Biochemist: The target is the biofilm growth-associated repressor from Kiritimatiellales, possibly one domain of it: MLIPMATKQTECALDKMAPEFVGQAADMLRLLAHPARLRIVDALNSMGELSVHAITEHLDIAQAATSQHLNQMRRVGLVKAERRGKEVWYSIADARPIALLNCLCNCCERNE

The starting binder is a nanobody, numbered sequentially along its chain: QVQLVESGGGLVQTGGSLRLSCAASGRTDNAPAMGWFRQAPGKEREFVSSISRLLGLTFYANSVKGRFTISRDNAKNTVYLQMNSLKAEDTAVYYCAARGLRYDESGDFYYSYYWGQGTQVTVSS

Here is the predicted structure of the unmutated complex.
């Protein structure tokens, strides 16, 4: 008689991270606790890279404010910038803190 | 591993409409976006549209803005591409794609793509 094996889901939990990284993750998540920065991260993560103009199309704020958010995110290493002619393009530089947000979303979707 | 199955392609007259579907199965939890690319004969595969996993942000190539709409049904792990006002230049094989996020041992990340088999869309005058 075979009993179906219970499959334990891999949990996205802070307990599995090195203690020093937990502090860095908390700082990055604190920075991401802003609607505009969450939208910026989601746009960049989905498209790989985008110009400031393309990012701004998905925000309800002025392009100058978009640039301020991007500069703040660049200073802490979350995004990186590359000049291409007259335009500046951004991409994700560190995806590890963002992966924590994805793990939380995956747990919610699993109940569907 | 992600498996993608497209459907909904076919033959349609100029000005007509068509709806493509892409059902995803397998491990979609690492895919920050799903979307569509197309390839016409003799041309490179090109981006058409995508929708982000977290917030549902939509992106479109300039050539299809205003005519195509991407949407998703999370309960069915399915994305749709509604194509209206079709033109002859929209004729192509349309590929569903999922963009996955992967990490190496040092914690650096990279993107990889998963592709469907493609579905033919033909727009005749």
């Amino acid at each position: 008689m075979l009993i179906p094996m219970a499959t334990k889901q891999t949990e996205c939990a802070l307990d599995k991270m090195a203690p020093e990284f937990v502090g860095q993750a908390a700082d990055m998540l604190r920075l991401l606790a802003h609607p505009a920065r969450l939208r910026i991260v989601d746009a960049l993560n989905s498209m790989g890279e985008l110009s400031v103009h393309a990012i701004t199309e998905h925000l309800d704020i002025a392009q100058a404010a978009t640039s301020q958010h991007l500069n703040q995110m660049r200073r802490v290493g979350l995004v990186k910038a590359e000049r291409r002619g007259k335009e500046v393009w951004y991409s994700i530089a560190d995806a590890r803190p963002i992966a924590l947000l994805n793990c939380l979303c995956n747990c919610c979707e699993r109940n569907e | 591993q992600v498996q993608l199955v497209e459907s909904g392609g076919g033959l349609v007259q100029t000005g007509g409409s068509l709806r493509l579907s892409c059902a995803a199965s397998g491990r979609t939890d690492n895919a920050p976006a799903m979307g569509w690319f197309r390839q016409a004969p003799g041309k490179e595969r090109e981006f058409v549209s995508s929708i982000s996993r977290l917030l549902g942000l939509t992106f479109y190539a300039n050539s299809v803005k205003g005519r195509f709409t991407i949407s998703r049904d999370n309960a069915k792990n399915t994305v749709y591409l509604q194509m209206n006002s079709l033109k002859a230049e929209d004729t192509a094989v349309y590929y569903c794609a999922a963009r996955g996020l992967r990490y190496d041992e040092s914690g650096d990340f990279y993107y990889s793509y998963y592709w469907g088999q493609g579905t033919q869309v033909t727009v005749s005058s």

Where does it sit?

Structural biologist: Mainly on two helical stretches of the target, around D42 to M47 and A95 to N106. Binder CDR2 covers target R39, D42, A43 and H58, CDR1 meets N45, S46 and N106, and CDR3 reaches S46 and A95. All structures and outcomes here are computed predictions, with no binding measurements behind them.

Biochemist: What does D29S/R53K/L57I do?

Structural biologist: It is expected to hurt, so the start remains the parent sequence. In CDR2, I57 adds contact with target H58, but K53 loses arginine's hydrogen bond to target N106 and salt bridge to E109. CDR1 position 29 also loses its backbone bond to N106. Those polar losses may outweigh the added packing.

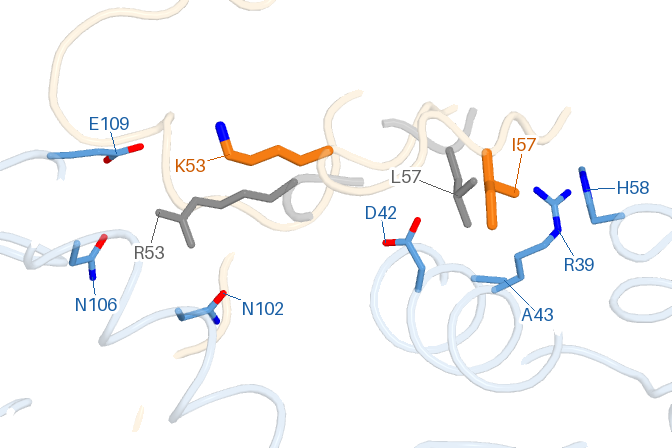
L57I and R53K near target D42, H58, N106 and E109, with old side chains gray, new ones orange and target residues blue. The close-ups each come from a single predicted structure, whose polar contacts are dashed; the text goes by what most predictions agree on, which may be fewer bonds.

Biochemist: And P32L/L54M/F109Y?

Structural biologist: Predicted affinity increases, and this becomes the parent sequence. In CDR1, L32 reaches target N102 as well as N45, while flexible M54 adds target L38. The pose shifts, moving CDR3 residue 109 from target I92–A95 to A99. Binder D29 and R53 gain hydrogen bonds to N102, and binder S50 to target S46. No mutation can be credited alone.

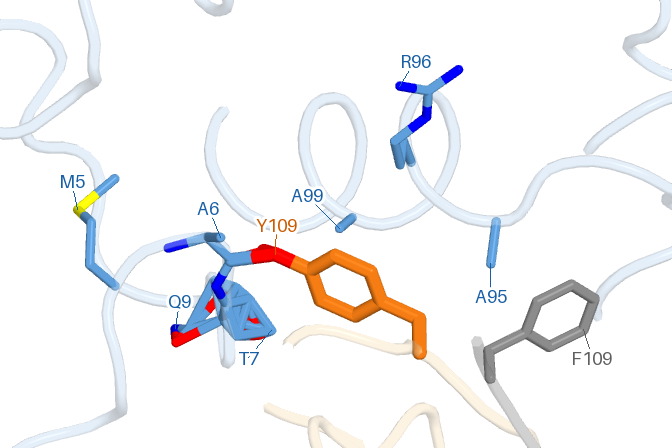
F109Y beside target A95, R96 and A99.

Biochemist: What about L32F/L57Y/Y109A?

Structural biologist: Computed binding goes down sharply. F32 keeps leucine's partners and adds target I98, but Y57 loses target D42 and A43, and A109 trades target A99 for A95. A ring may fit poorly at 57, and alanine offers little surface to bury.

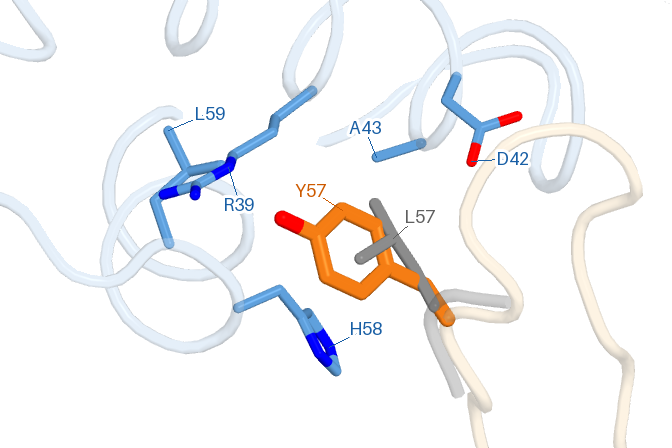
L57Y among target R39, D42, A43, H58 and L59.

Biochemist: How does L55F/L57I/Y103R fare?

Structural biologist: It is expected to be a stronger binder, and all three mutations carry forward. F55 keeps its backbone bond to target D42 and extends to L38, while I57 adds target H58. Neither residue at CDR3 position 103 holds a lasting contact here, so broader CDR2 packing is the likelier explanation.

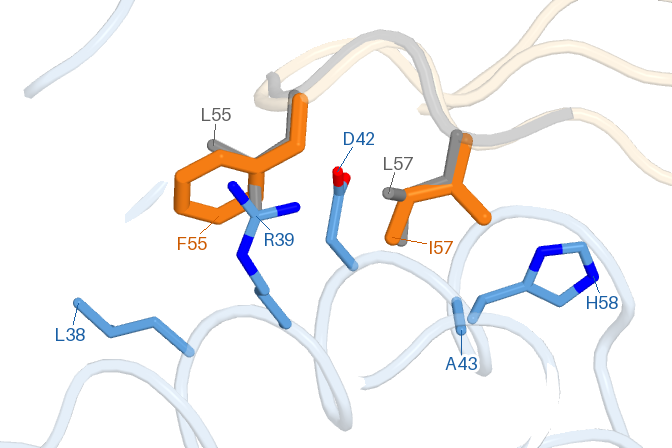
L57I and L55F with target L38, R39, D42, A43 and H58.

Biochemist: Next is R53K/G100V/Y111I.

Structural biologist: Computed binding goes up, giving a new parent sequence. K53 loses the salt bridge to target E109 but this time keeps hydrogen bonds to N102 and N106. In CDR3, V100 makes no persistent contact and I111, like the tyrosine, only grazes the target. Binder R99 settles against target S46, but the contacts don't clearly explain the gain.

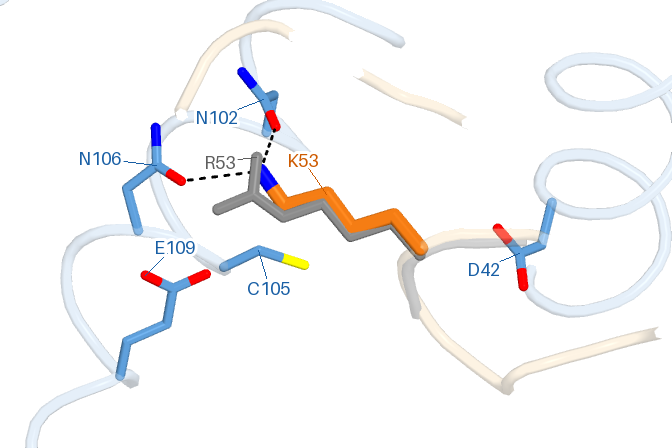
R53K near target N102, N106 and E109.

Biochemist: What happens with L32Y/S52G/Y113R?

Structural biologist: Predicted affinity decreases greatly, and no reliable pose emerges. In the parent sequence, L32 nestles against target N45, I98 and N102, CDR2's S52 hydrogen-bonds to target D42, and CDR3's Y113 only brushes target M47. Glycine removes that bonding hydroxyl and tyrosine may crowd position 32; either could be responsible.

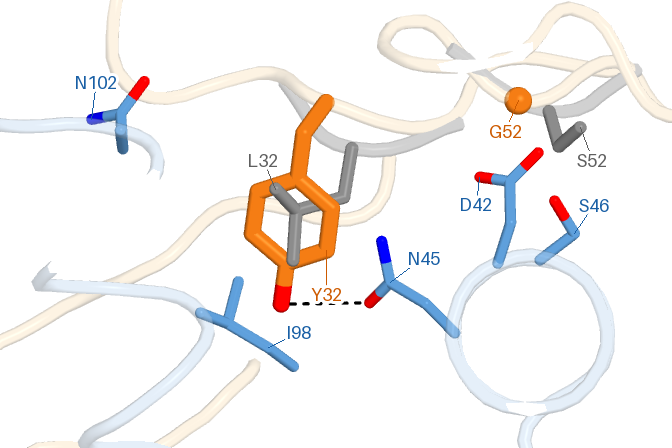
L32Y and S52G with target D42, N45, I98 and N102.

Biochemist: And N30G/S52L/R103T?

Structural biologist: This is expected to hurt badly, again leaving the pose uncertain. Three polar links are at stake: binder N30 to target N102, S52 to target D42, and a salt bridge that R103 now makes with target E11. Leucine cannot offer serine's hydrogen bond, which makes position 52 a recurring suspect.

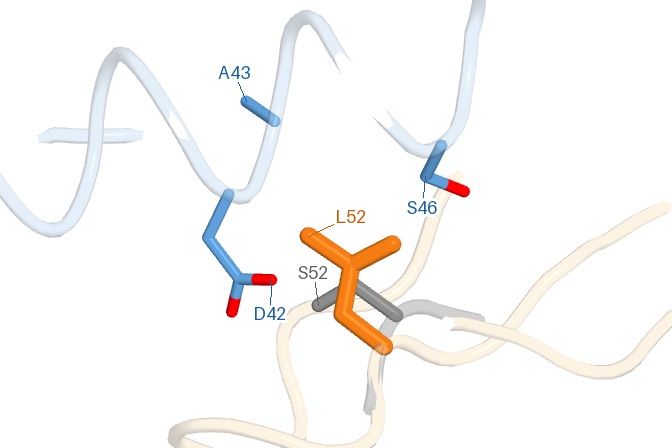
S52L beside target D42, A43 and S46.

Biochemist: What does G56N/T58N/Y110D give?

Structural biologist: Predicted affinity is essentially unchanged, and the parent sequence stays. In CDR2, N58 gains a backbone hydrogen bond to target H58. Positions 56 and 110 merely skim target D42 and A95, before and after, which may explain their tolerance.

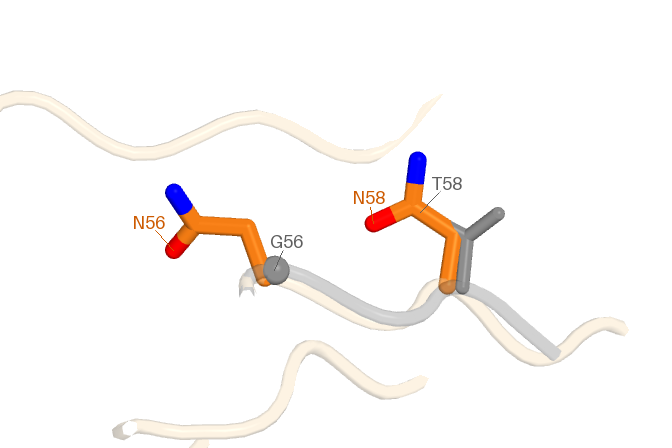
T58N and G56N, with no target residue near enough to be drawn.

Biochemist: How about L32F/S50Y/K53Y?

Structural biologist: It is expected to be a much weaker binder. F32 retains only target N45. In CDR2, Y50 exchanges a hydrogen bond to target S46 for contact with M47, and Y53 gives up bonds to target N102 and N106 to lie against C105. Rings seem poor substitutes for these polar links.

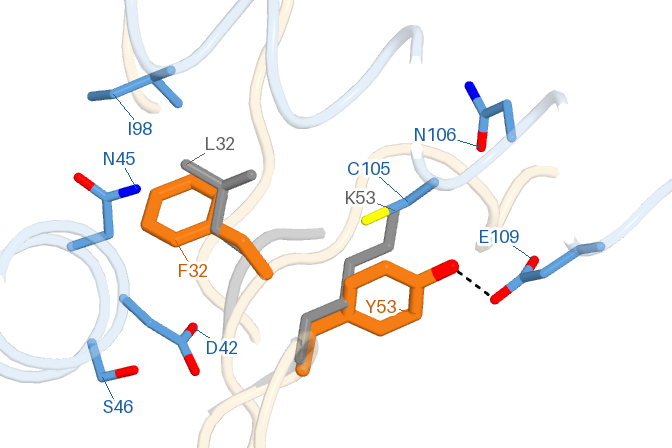
L32F and K53Y near target N45, I98, C105 and N106.

Biochemist: And the trial with M54F/R103H/Y109F?

Structural biologist: Computed binding holds about level, so nothing is adopted. F54 adds target L101 and N102, F109 adds target A13 and K16, and H103 swaps the salt bridge with target E11 for contact with K16. Either gains offset the loss, or these contacts matter little.

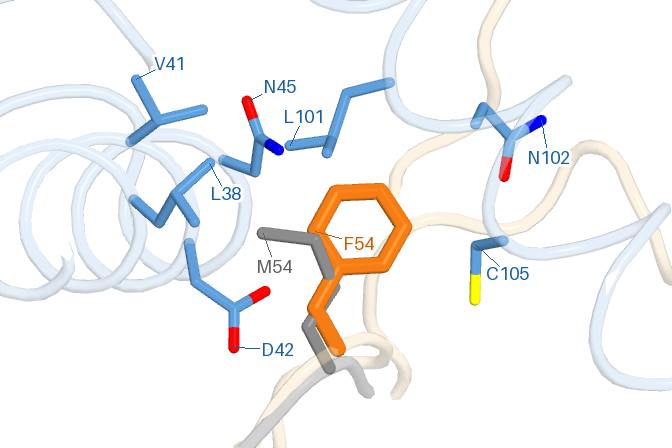
M54F with target D42, L101, N102 and C105.

Biochemist: What comes of S50T/R99K/Y109F?

Structural biologist: Predicted affinity decreases. T50 still hydrogen-bonds to target S46, and K99 to the backbone of target N45. However, K99 and binder F59 no longer rest against S46, and F109 loses target A95. Even conservative mutations may loosen the fit around S46.

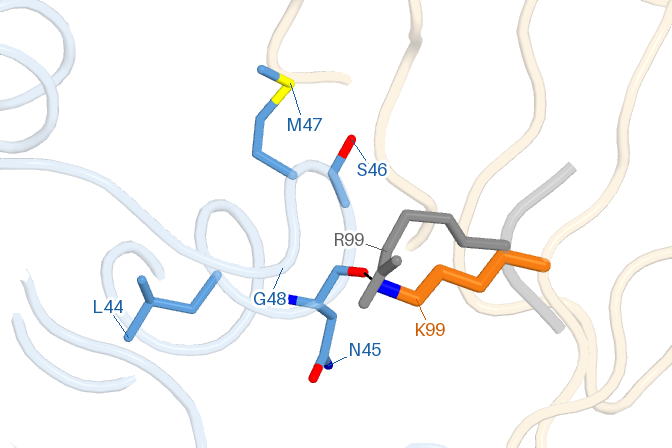
R99K beside target N45, S46 and M47.

Biochemist: What about L32F/F55Y/Y110I?

Structural biologist: Computed binding goes down steeply. Y55 preserves phenylalanine's contacts, and I110 gives up only a faint one. F32 again loses target I98 and N102, and binder D29 loses its bond to N102. Every trial with a ring at 32 has fared badly, suggesting limited room, though none isolates it.

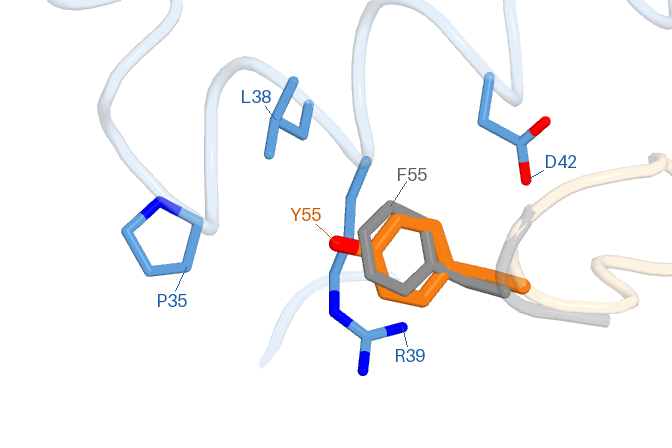
F55Y with target P35, L38, R39 and D42.

Biochemist: And F59N/R99T/Y110W?

Structural biologist: That is expected to hurt considerably. CDR2's F59 spans target A43, S46, M47, L50 and H58, whereas N59 offers just hydrogen bonds to S46 and H58. T99 keeps its bond to target N45 but leaves S46, and W110 remains peripheral. New polar bonds apparently cannot replace the ring's broad nonpolar surface.

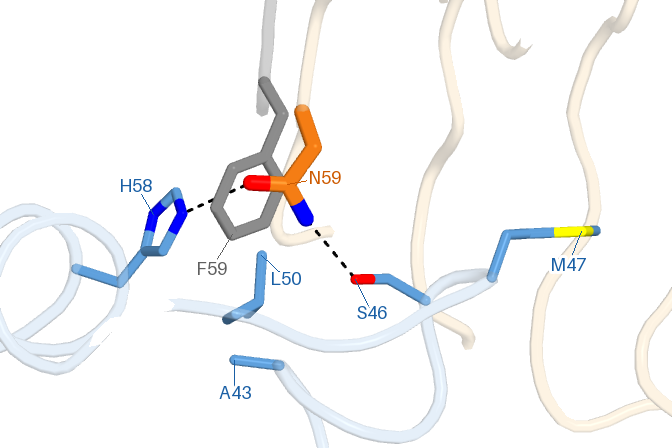
F59N among target A43, S46, M47, L50 and H58.

Biochemist: How does S52R/R99T/Y113F turn out?

Structural biologist: It is expected to be a far weaker binder, with no trustworthy placement on the target. Arginine could in principle pair with target D42, but may be too long for serine's spot. T99 could contribute too, while position 113 has little contact to lose.

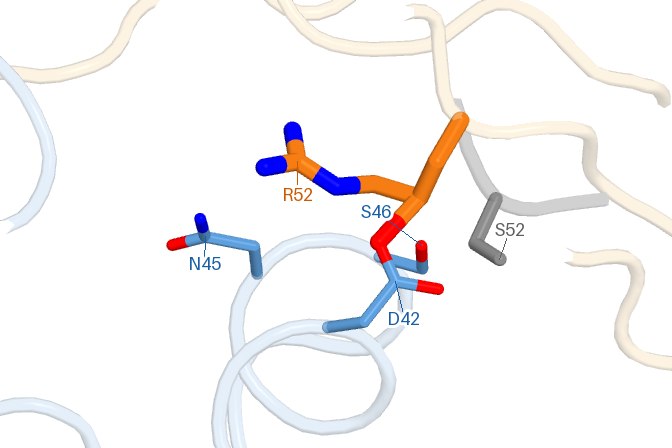
S52R near target D42, N45 and S46.

Biochemist: What does D29S/N30D/A33G do in CDR1?

Structural biologist: Predicted affinity hardly moves, and the parent sequence stands. S29 keeps the bonds to target N102 and N106, which use its backbone. D30 loses its hydrogen bond to N102 and G33 eases off target S46, perhaps offset by binder R99 reaching target M47 and G48.

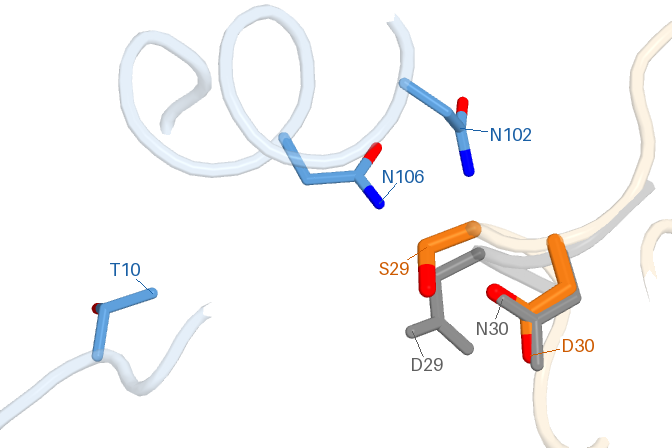
D29S and N30D with target T10, N102 and N106.

Biochemist: And M54L/I57L/Y109F?

Structural biologist: Computed binding stays about the same. L54 keeps its backbone bond to target D42 and adds L101, L57 loses target R39, and F109 matches tyrosine's contacts. Similar hydrophobic side chains look interchangeable here.

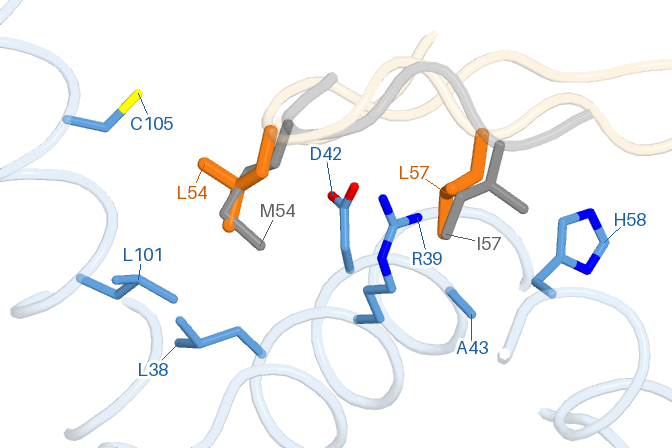
M54L and I57L with target R39, D42, H58, L101 and C105.

Biochemist: Which design is best overall?

Structural biologist: The parent sequence carrying P32L/R53K/L54M/L55F/L57I/G100V/Y103R/F109Y/Y111I. It is expected to be a much stronger binder than the start, with a confidently predicted interface.

Its sequence is: QVQLVESGGGLVQTGGSLRLSCAASGRTDNALAMGWFRQAPGKEREFVSSISKMFGITFYANSVKGRFTISRDNAKNTVYLQMNSLKAEDTAVYYCAARVLRRDESGDYYISYYWGQGTQVTVSS

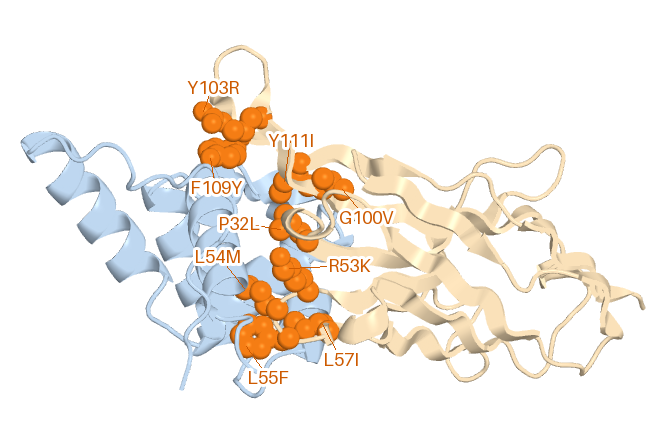
The final complex, target pale blue and binder pale orange, with side chains that differ from the start as orange spheres.

Biochemist: So what does this target want?

Structural biologist: The predictions favor a CDR2 closely fitted around target D42, with small, hydrogen-bonding serine at binder position 52. Around it, they favor methionine, leucine or phenylalanine at 54, phenylalanine at 55, isoleucine or leucine at 57, and phenylalanine at 59. Binder S50 and R99 suit the patch at target N45 and S46, while L32 and a long hydrogen-bond donor at 53 suit the helix bearing target N102 and N106. Tyrosine or phenylalanine at 109 covers target A95 to A99.

They argue against replacing S52, shrinking 59, 99 or 109, and putting rings at 32, 50, 53 or 57. Since every trial combines mutations, these preferences remain inferences.